Interviewer: The target is ribonuclease HI from Rosistilla: MVAALPEYLLVCETRLDEEDRHHWRFSLETILGQSVVEASDHEPCDLNRLALLAVVRGLEALDGPSCVTMMCSNRYVIHGLRNGLSAWRETRFSWDHFGRMVTIPNADLWRRIDRALDIHQVSTCWLSAAFLSQGRNAARMPESRPAPLDRIRKWLAGQAVADTPTFAVA

The starting nanobody, numbered sequentially along its chain, is: QVQLVESGGGLVQPGGSLRLSCAASGFNLDDYFMNWYRQVPGQGLEWVTSIIFVRITFYADSVKGRFTVSRDNPKSTVSLQMNSLKPEDTGVYYCMALSSLNPGDRHWGQGTQVTVSS

A model of the two together, with the target as the first chain:
């Protein structure tokens, strides 16, 4: 049977709580904007590892093979998925450092992502956090908030008209 | 040199259909949201529809169910199929490419006139 895989949007973010502790957050929703599952937690790690945790936990939350559009604003995650992963697979998530093989940073999480990519079809989208903030500091948004697609839709709709688009002919 | 060129506008009777096209040149659509806005007489620019990435679409309530947006990134084109057109849909339709990476990086087309009149 050649049925299409279920399609989801996975939005991965980080935020600060009231004590300036960093939380990872993922939101899974259908491409029509219906929330499926979301989760958030604090981890005492740097922002790159934190963003990667959001991706790992989001992909692992899927209950079967899926077609996933993953969105995040973290450059390290996007670069790793688009440019790094294939090379890391060949070197078993290590690199040569003066004749010795040393594991790459966050190799544990990259291996989990690689396993998820054997199951799911994942496309990456680099998304500025500005699209999700609605004029607030996205890092400090409350944990409970509208679904990511609804936030993006409102952003796009709210950009109507106020600007003076350039219609000049060269 | 970045350009967006809309085409496909025209005069049509109520209940008719038109297909607008937006051809992009001078940049790669891969990291852009593609959008349609319209200038309706007596009102400012109104958001009509957006397609983010390949298949995620948003529609204004006034056009939902009647309009369908699509994109073909290899051909650098975006299309807007407009069915069941109403006099209220009359206006100049603009294609707008908006960088997902930087909201300040946006490009507008010249517009194409759509007139729905009996």
């Amino acid at each position: 049977m050649v049925a299409a895989l279920p399609e989801y949007l996975l939005v991965c973010e980080t935020r600060l709580d009231e004590e300036d502790r960093h939380h990872w957050r993922f939101s899974l929703e259908t491409i029509l904007g219906q929330s499926v599952v979301e989760a958030s937690d604090h981890e005492p790690c740097d922002l790159n590892r934190l963003a990667l945790l959001a991706v790992v936990r989001g992909l692992e939350a899927l209950d079967g093979p899926s077609c996933v559009t993953m969105m995040c604003s973290n450059r390290y995650v996007i670069h790793g998925l688009r440019n790094g992963l294939s090379a890391w697979r060949e070197t078993r998530f290590s690199w040569d450092h003066f004749g010795r093989m040393v594991t790459i940073p966050n190799a544990d999480l990259w291996r989990r992502i690689d396993r998820a990519l054997d199951i799911h079809q994942v496309s990456t989208c680099w998304l500025s956090a500005a699209f999700l903030s609605q004029g607030r500091n996205a890092a400090r948004m409350p944990e409970s908030r509208p679904a990511p697609l609804d936030r993006i839709r409102k952003w796009l709709a709210g950009q109507a008209v106020a600007d003076t688009p350039t219609f000049a002919v060269a | 040199q970045v350009q967006l060129v809309e085409s496909g506008g025209g005069l049509v009777q109520p209940g008719g259909s038109l297909r607008l096209s937006c051809a992009a040149s001078g940049f790669n659509l891969d990291d852009y949201f593609m959008n349609w806005y319209r200038q309706v007489p007596g009102q400012g620019l109104e958001w009509v529809t957006s397609i983010i990435f390949v298949r995620i679409t948003f529609y204004a309530d006034s056009v939902k169910g009647r309009f369908t947006v699509s994109r073909d990134n290899p051909k650098s084109t975006v299309s807007l199929q407009m069915n069941s057109l109403k006099p209220e849909d009359t206006g100049v339709y603009y294609c707008m490419a908006l960088s997902s990476l930087n909201p300040g990086d946006r490009h507008w087309g010249q517009g194409t006139q759509v007139t729905v009149s009996s």

Every structure and binding outcome here is computed rather than measured.

The first trial pairs F33→Q with S100→M. The binder's F33, in CDR1, rests against target L127, F131 and L156, while its S100, in CDR3, hydrogen-bonds to the target backbone at W126 and S128. True or false: the pair weakens predicted binding.

Designer: True, it becomes far weaker in the prediction, and no reliable pose emerges. Putting polar glutamine against a hydrophobic patch is a plausible cause, though this trial cannot separate the mutations.

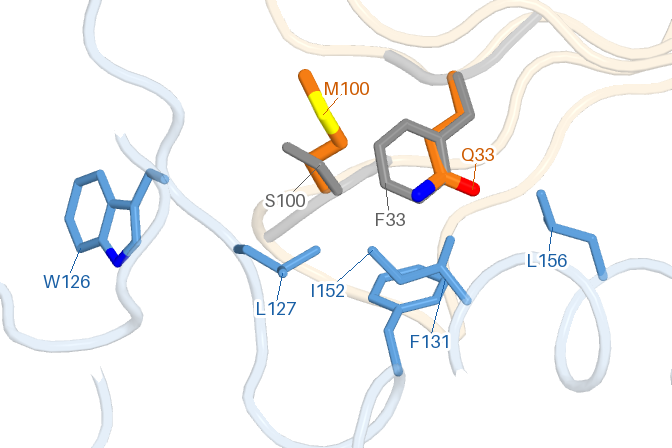
F33→Q and S100→M are laid onto the earlier pose near target W126, L127, F131 and L156, with old side chains gray, new ones orange and target residues blue. In every panel, a dashed line is a polar contact in that particular model; the discussion ignores those that don't recur across predictions.

Interviewer: How does S100→I alone, replacing that hydrogen-bonding serine, alter the modelled interaction?

Designer: It is diminished. Isoleucine keeps the backbone bond to target S128 and meets L127, but loses the bond to W126. Its branched shape may fit poorly here.

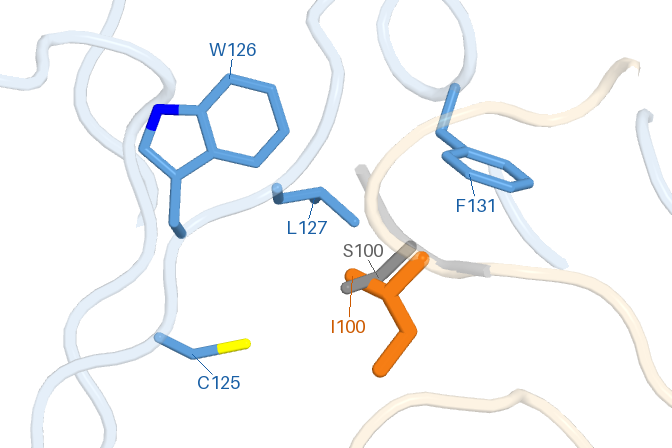
S100→I is shown beside target C125, W126, L127 and F131.

Interviewer: The binder's F58, in CDR2, lies against target L149, I152, R153 and L156, and its P103, in CDR3, against F131 and W155. What do F58→R and P103→A together do to predicted affinity?

Designer: They reduce it sharply, leaving no trustworthy pose. Arginine brings charge to a largely nonpolar helix face, close to target R153, and alanine may loosen CDR3. Either could be responsible.

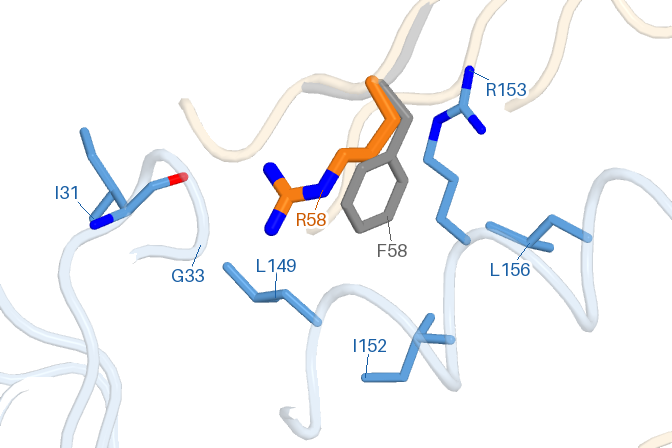
F58→R is laid onto the earlier pose near target L149, I152, R153 and L156.

Interviewer: F53→P removes a CDR2 aromatic ring that contacts target M71 and C125. Does the variant retain, exceed or fall short of the running best's computed binding?

Designer: It retains it, and the running best stays unchanged. Proline keeps only target C125, while binder V54 gains target T69 and binder L45 gains target A160, perhaps compensating.

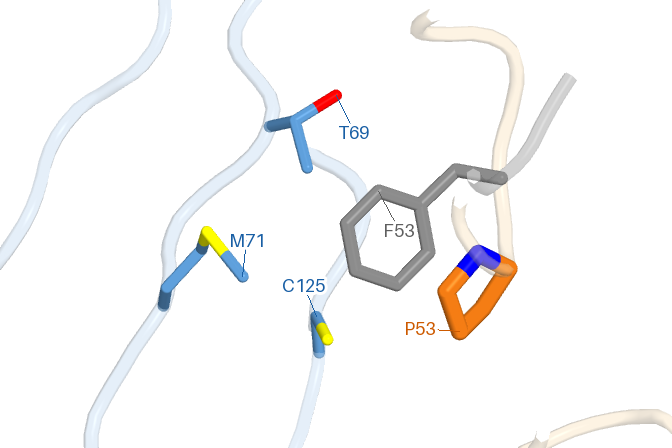
F53→P is shown with target T69, M71 and C125.

Interviewer: F33→S replaces the ring on the target's hydrophobic patch, and R106→E changes a CDR3 arginine that forms a salt bridge with target D163. True or false: predicted binding weakens.

Designer: True, and greatly. The binder cannot be placed with confidence. Serine probably leaves the patch uncovered, and glutamate could repel target D163, but their shares are unknown.

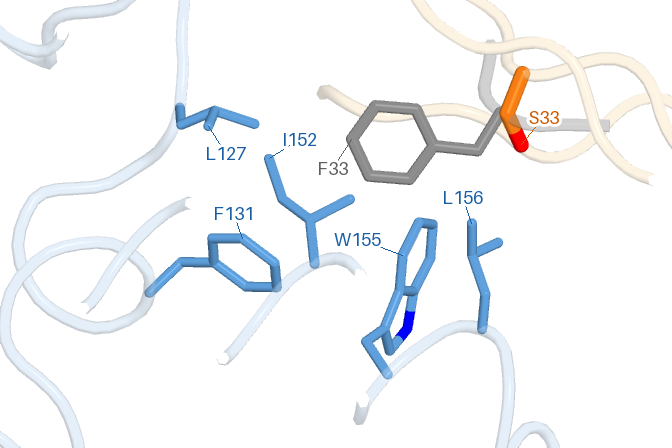
F33→S is shown with target L127, F131, I152, W155 and L156.

Interviewer: In CDR2, the binder's I56 touches target I31 and L149. How does I56→R alter the modelled interaction?

Designer: It leaves it essentially unaltered and is not kept. Arginine contacts target L9 instead. Binder W47 gains target L156, while binder F58 loses target I152. The position seems able to accommodate a long, flexible side chain.

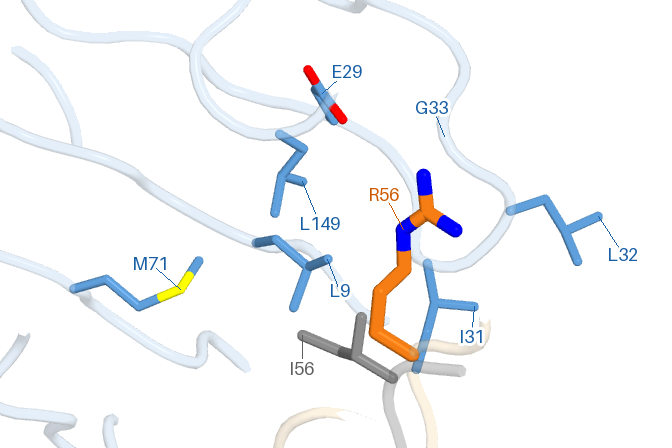
I56→R is shown with target L9, I31, M71 and L149.

Interviewer: R55→Y removes a CDR2 salt bridge with target E7, and S100→Q replaces the serine bonded to target W126 and S128. What happens to expected affinity?

Designer: It hardly moves, so neither is carried forward. Tyrosine leans on target I31, glutamine keeps just the S128 backbone bond, and binder F33 gains target I152. New packing may offset the lost polar contacts.

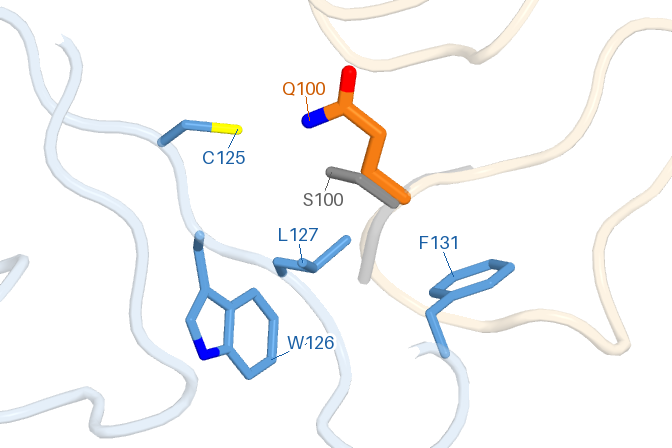
S100→Q is shown with target C125, W126, L127 and F131.

Interviewer: N35→S changes a CDR1 residue that only grazes target L156, and I56→L reshapes the side chain against target I31 and L149. How does predicted binding compare with the running best?

Designer: It falls short. Serine still only brushes target L156, and leucine keeps I31 but loses L149. That loss is an incomplete explanation, since arginine loses it without penalty. Leucine's shape or the serine could matter.

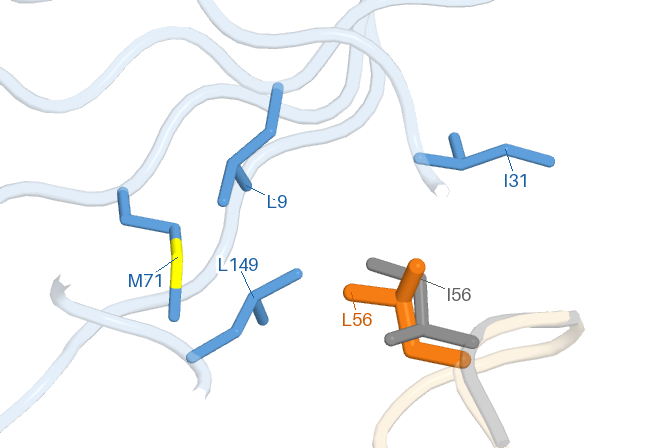
I56→L is shown with target L9, I31, M71 and L149.

Interviewer: The binder's S50, in CDR2, scarcely reaches target L156. True or false: S50→L makes a weaker predicted binder.

Designer: True, far weaker, with no dependable pose. Leucine probably needs more room than this position offers, even with a hydrophobic neighbour on the target.

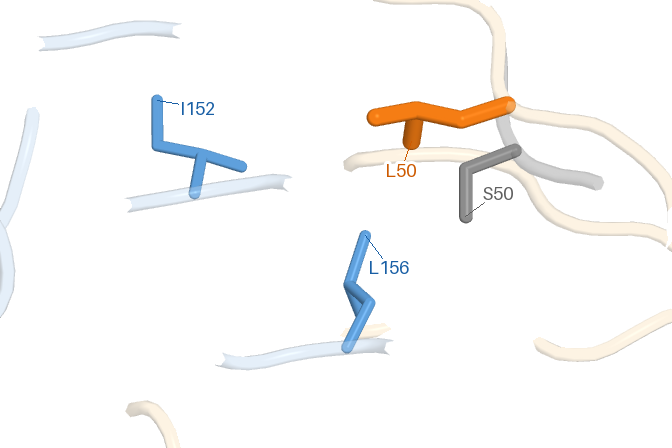
S50→L is shown with target I152 and L156.

Interviewer: D31→N neutralizes a CDR1 residue that forms a salt bridge with target R82. How does the computed interaction change?

Designer: Very little, and the mutation is not kept. Asparagine has no consistent target contact, and binder F33 loses target L127. The bridge apparently contributes little, perhaps because water competes for the charges.

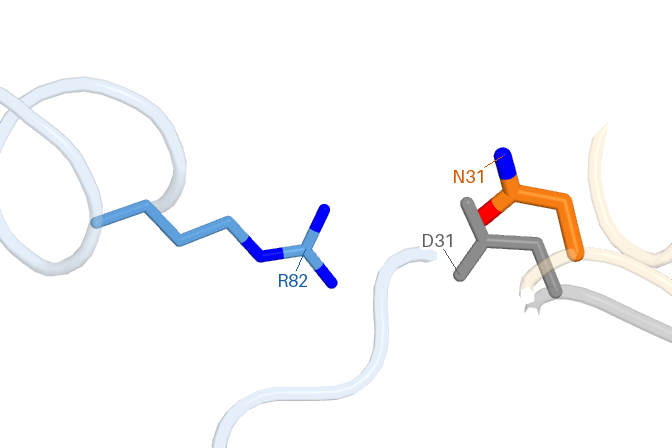
D31→N is shown with target R82.

Interviewer: I56→V shortens the side chain touching target I31 and L149, and S100→M replaces the serine bonded to target W126 and S128. What do they do to predicted affinity?

Designer: They raise it, and both enter the running best. Valine keeps both contacts, while methionine keeps only the backbone bond to target S128. Binder F33 gains target I152, and binder L45 loses target P165. These contacts do not clearly explain the gain, and neither mutation can take sole credit.

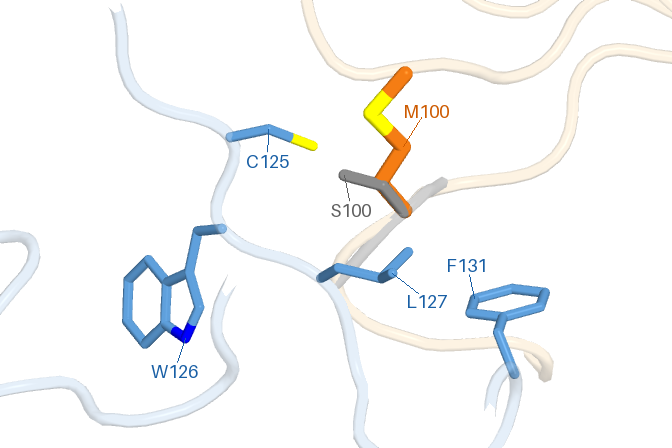
S100→M is shown with target C125, W126, L127 and F131.

Interviewer: The binder's L98, in CDR3, sits against target F131 and W155. Does L98→I retain, exceed or fall short of the new running best's modelled binding?

Designer: It exceeds it and is carried forward. Isoleucine touches the same aromatic pair. In the binder's framework, Y37 gains target Q159 and W108 gains target F167, while Y94 loses target P165. Branching nearer the backbone may subtly improve how the binder sits.

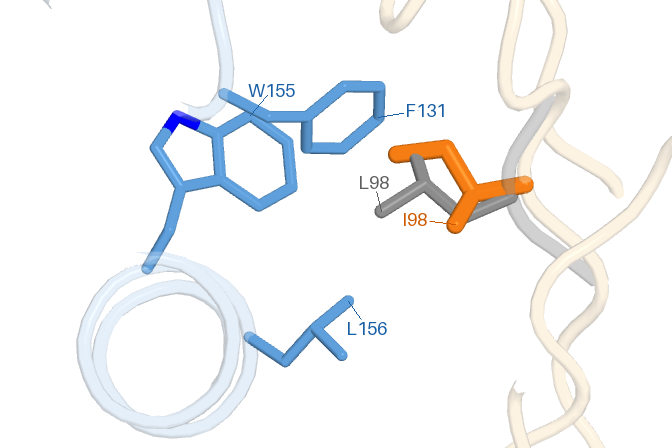
L98→I is shown with target F131, W155 and L156.

Interviewer: The binder's R106 now hydrogen-bonds to target Q159. True or false: R106→K weakens predicted binding.

Designer: False, it barely shifts, and arginine stays. Lysine makes the same bond, so either long, positively charged donor appears adequate.

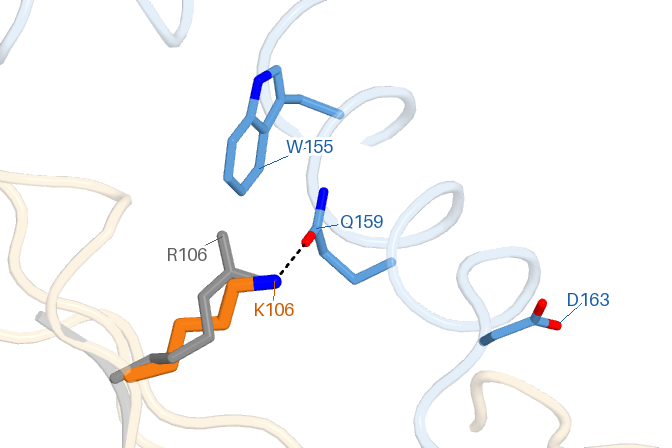
R106→K is shown with target W155, Q159 and D163.

Interviewer: The binder's F33 now covers target L127, F131, I152 and L156. How does F33→I alter the modelled interaction?

Designer: It remains about the same, and phenylalanine stays. Isoleucine holds target F131 and L156, binder M100 picks up target L127, and binder Y59 gains a backbone hydrogen bond to target R153. Binder F53 and R55 lose packing against target L9 and E7, respectively. Given the trials containing glutamine and serine here, hydrophobic bulk may matter more than aromaticity.

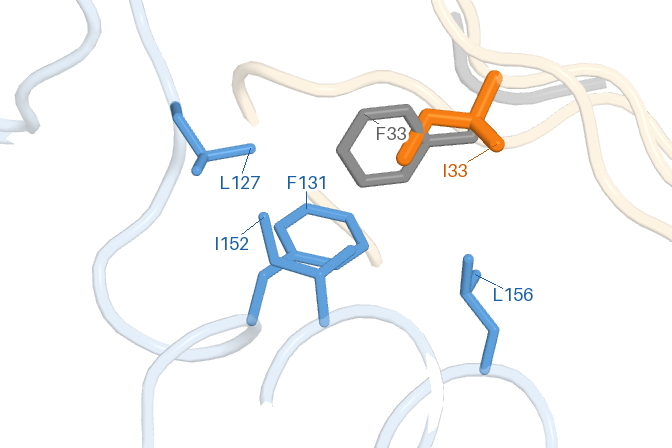
F33→I is shown with target L127, F131, I152 and L156.

Interviewer: The binder's F53 now reaches target L9, T69, M71 and C125. What does F53→L do to expected affinity?

Designer: It leaves it much as it is, so the running best stands. Leucine keeps only target T69, and binder W108 trades target F167 for D163. As with proline, the ring's contacts seem dispensable.

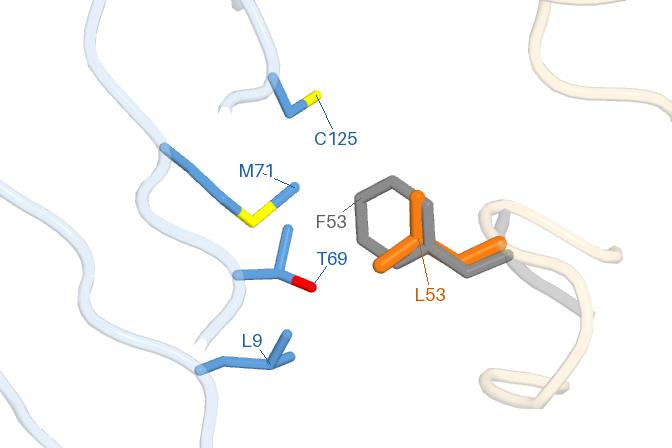
F53→L is shown with target L9, T69, M71 and C125.

Interviewer: The binder's M100 bonds to target S128, backbone to backbone. Does M100→L retain, exceed or fall short of the running best's predicted binding?

Designer: It falls short. Leucine keeps that bond and, along with binder L101, meets target L127, while binder W47 gains target L156. However, binder F53 loses target L9 and M71, and binder R55 loses target I31. Like isoleucine earlier, a branched side chain against target L127 may shift the binder unfavorably.

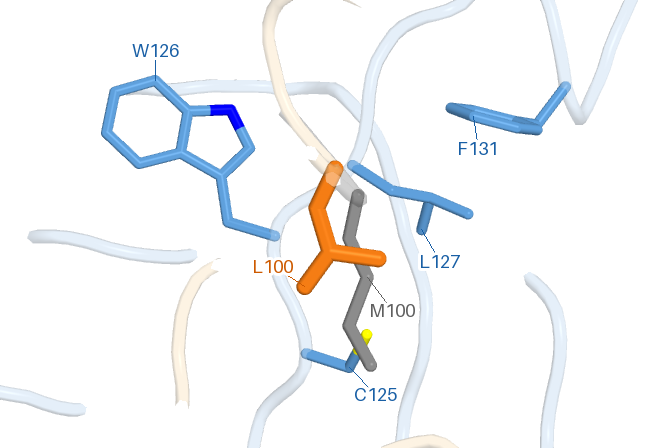
M100→L is shown with target C125, W126, L127 and F131.

Interviewer: Which design is best overall?

Designer: The one carrying I56→V, L98→I and S100→M, predicted to bind far better than the start: QVQLVESGGGLVQPGGSLRLSCAASGFNLDDYFMNWYRQVPGQGLEWVTSIIFVRVTFYADSVKGRFTVSRDNPKSTVSLQMNSLKPEDTGVYYCMAISMLNPGDRHWGQGTQVTVSS

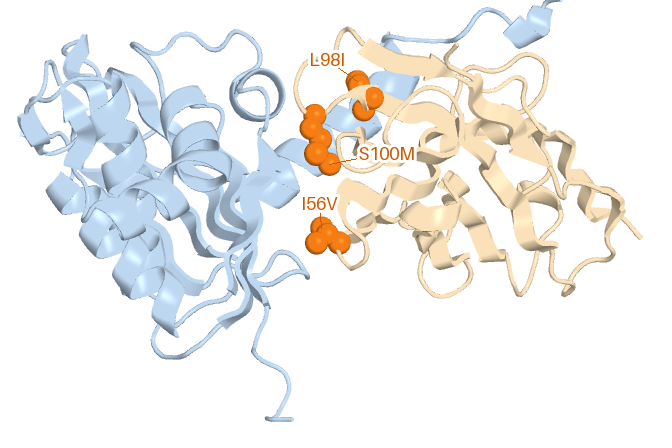
The final complex shows the target in pale blue and the binder in pale orange, with side chains that differ from the start as orange spheres.

Interviewer: What does this target want from a binder?

Designer: The predictions favor hydrophobic coverage of the target's helices around F131 and from L149 to L156. Binder F33, V56, F58, I98 and P103 supply it, flanked by framework Y37 and W47. Position 33 accepts phenylalanine or isoleucine, and 98 prefers isoleucine to leucine. Position 100 bonds to target S128 through its backbone and does best as unbranched methionine, paired with valine at 56. Position 106 accepts either arginine or lysine, while 31, 53 and 55 appear tolerant.

The predictions disfavor a bulky leucine at binder position 50 and branched hydrophobic side chains at 100. They also caution against polar residues at 33, arginine at 58, alanine at 103, glutamate at 106, and serine at 35 with leucine at 56, though that evidence comes only from paired mutations.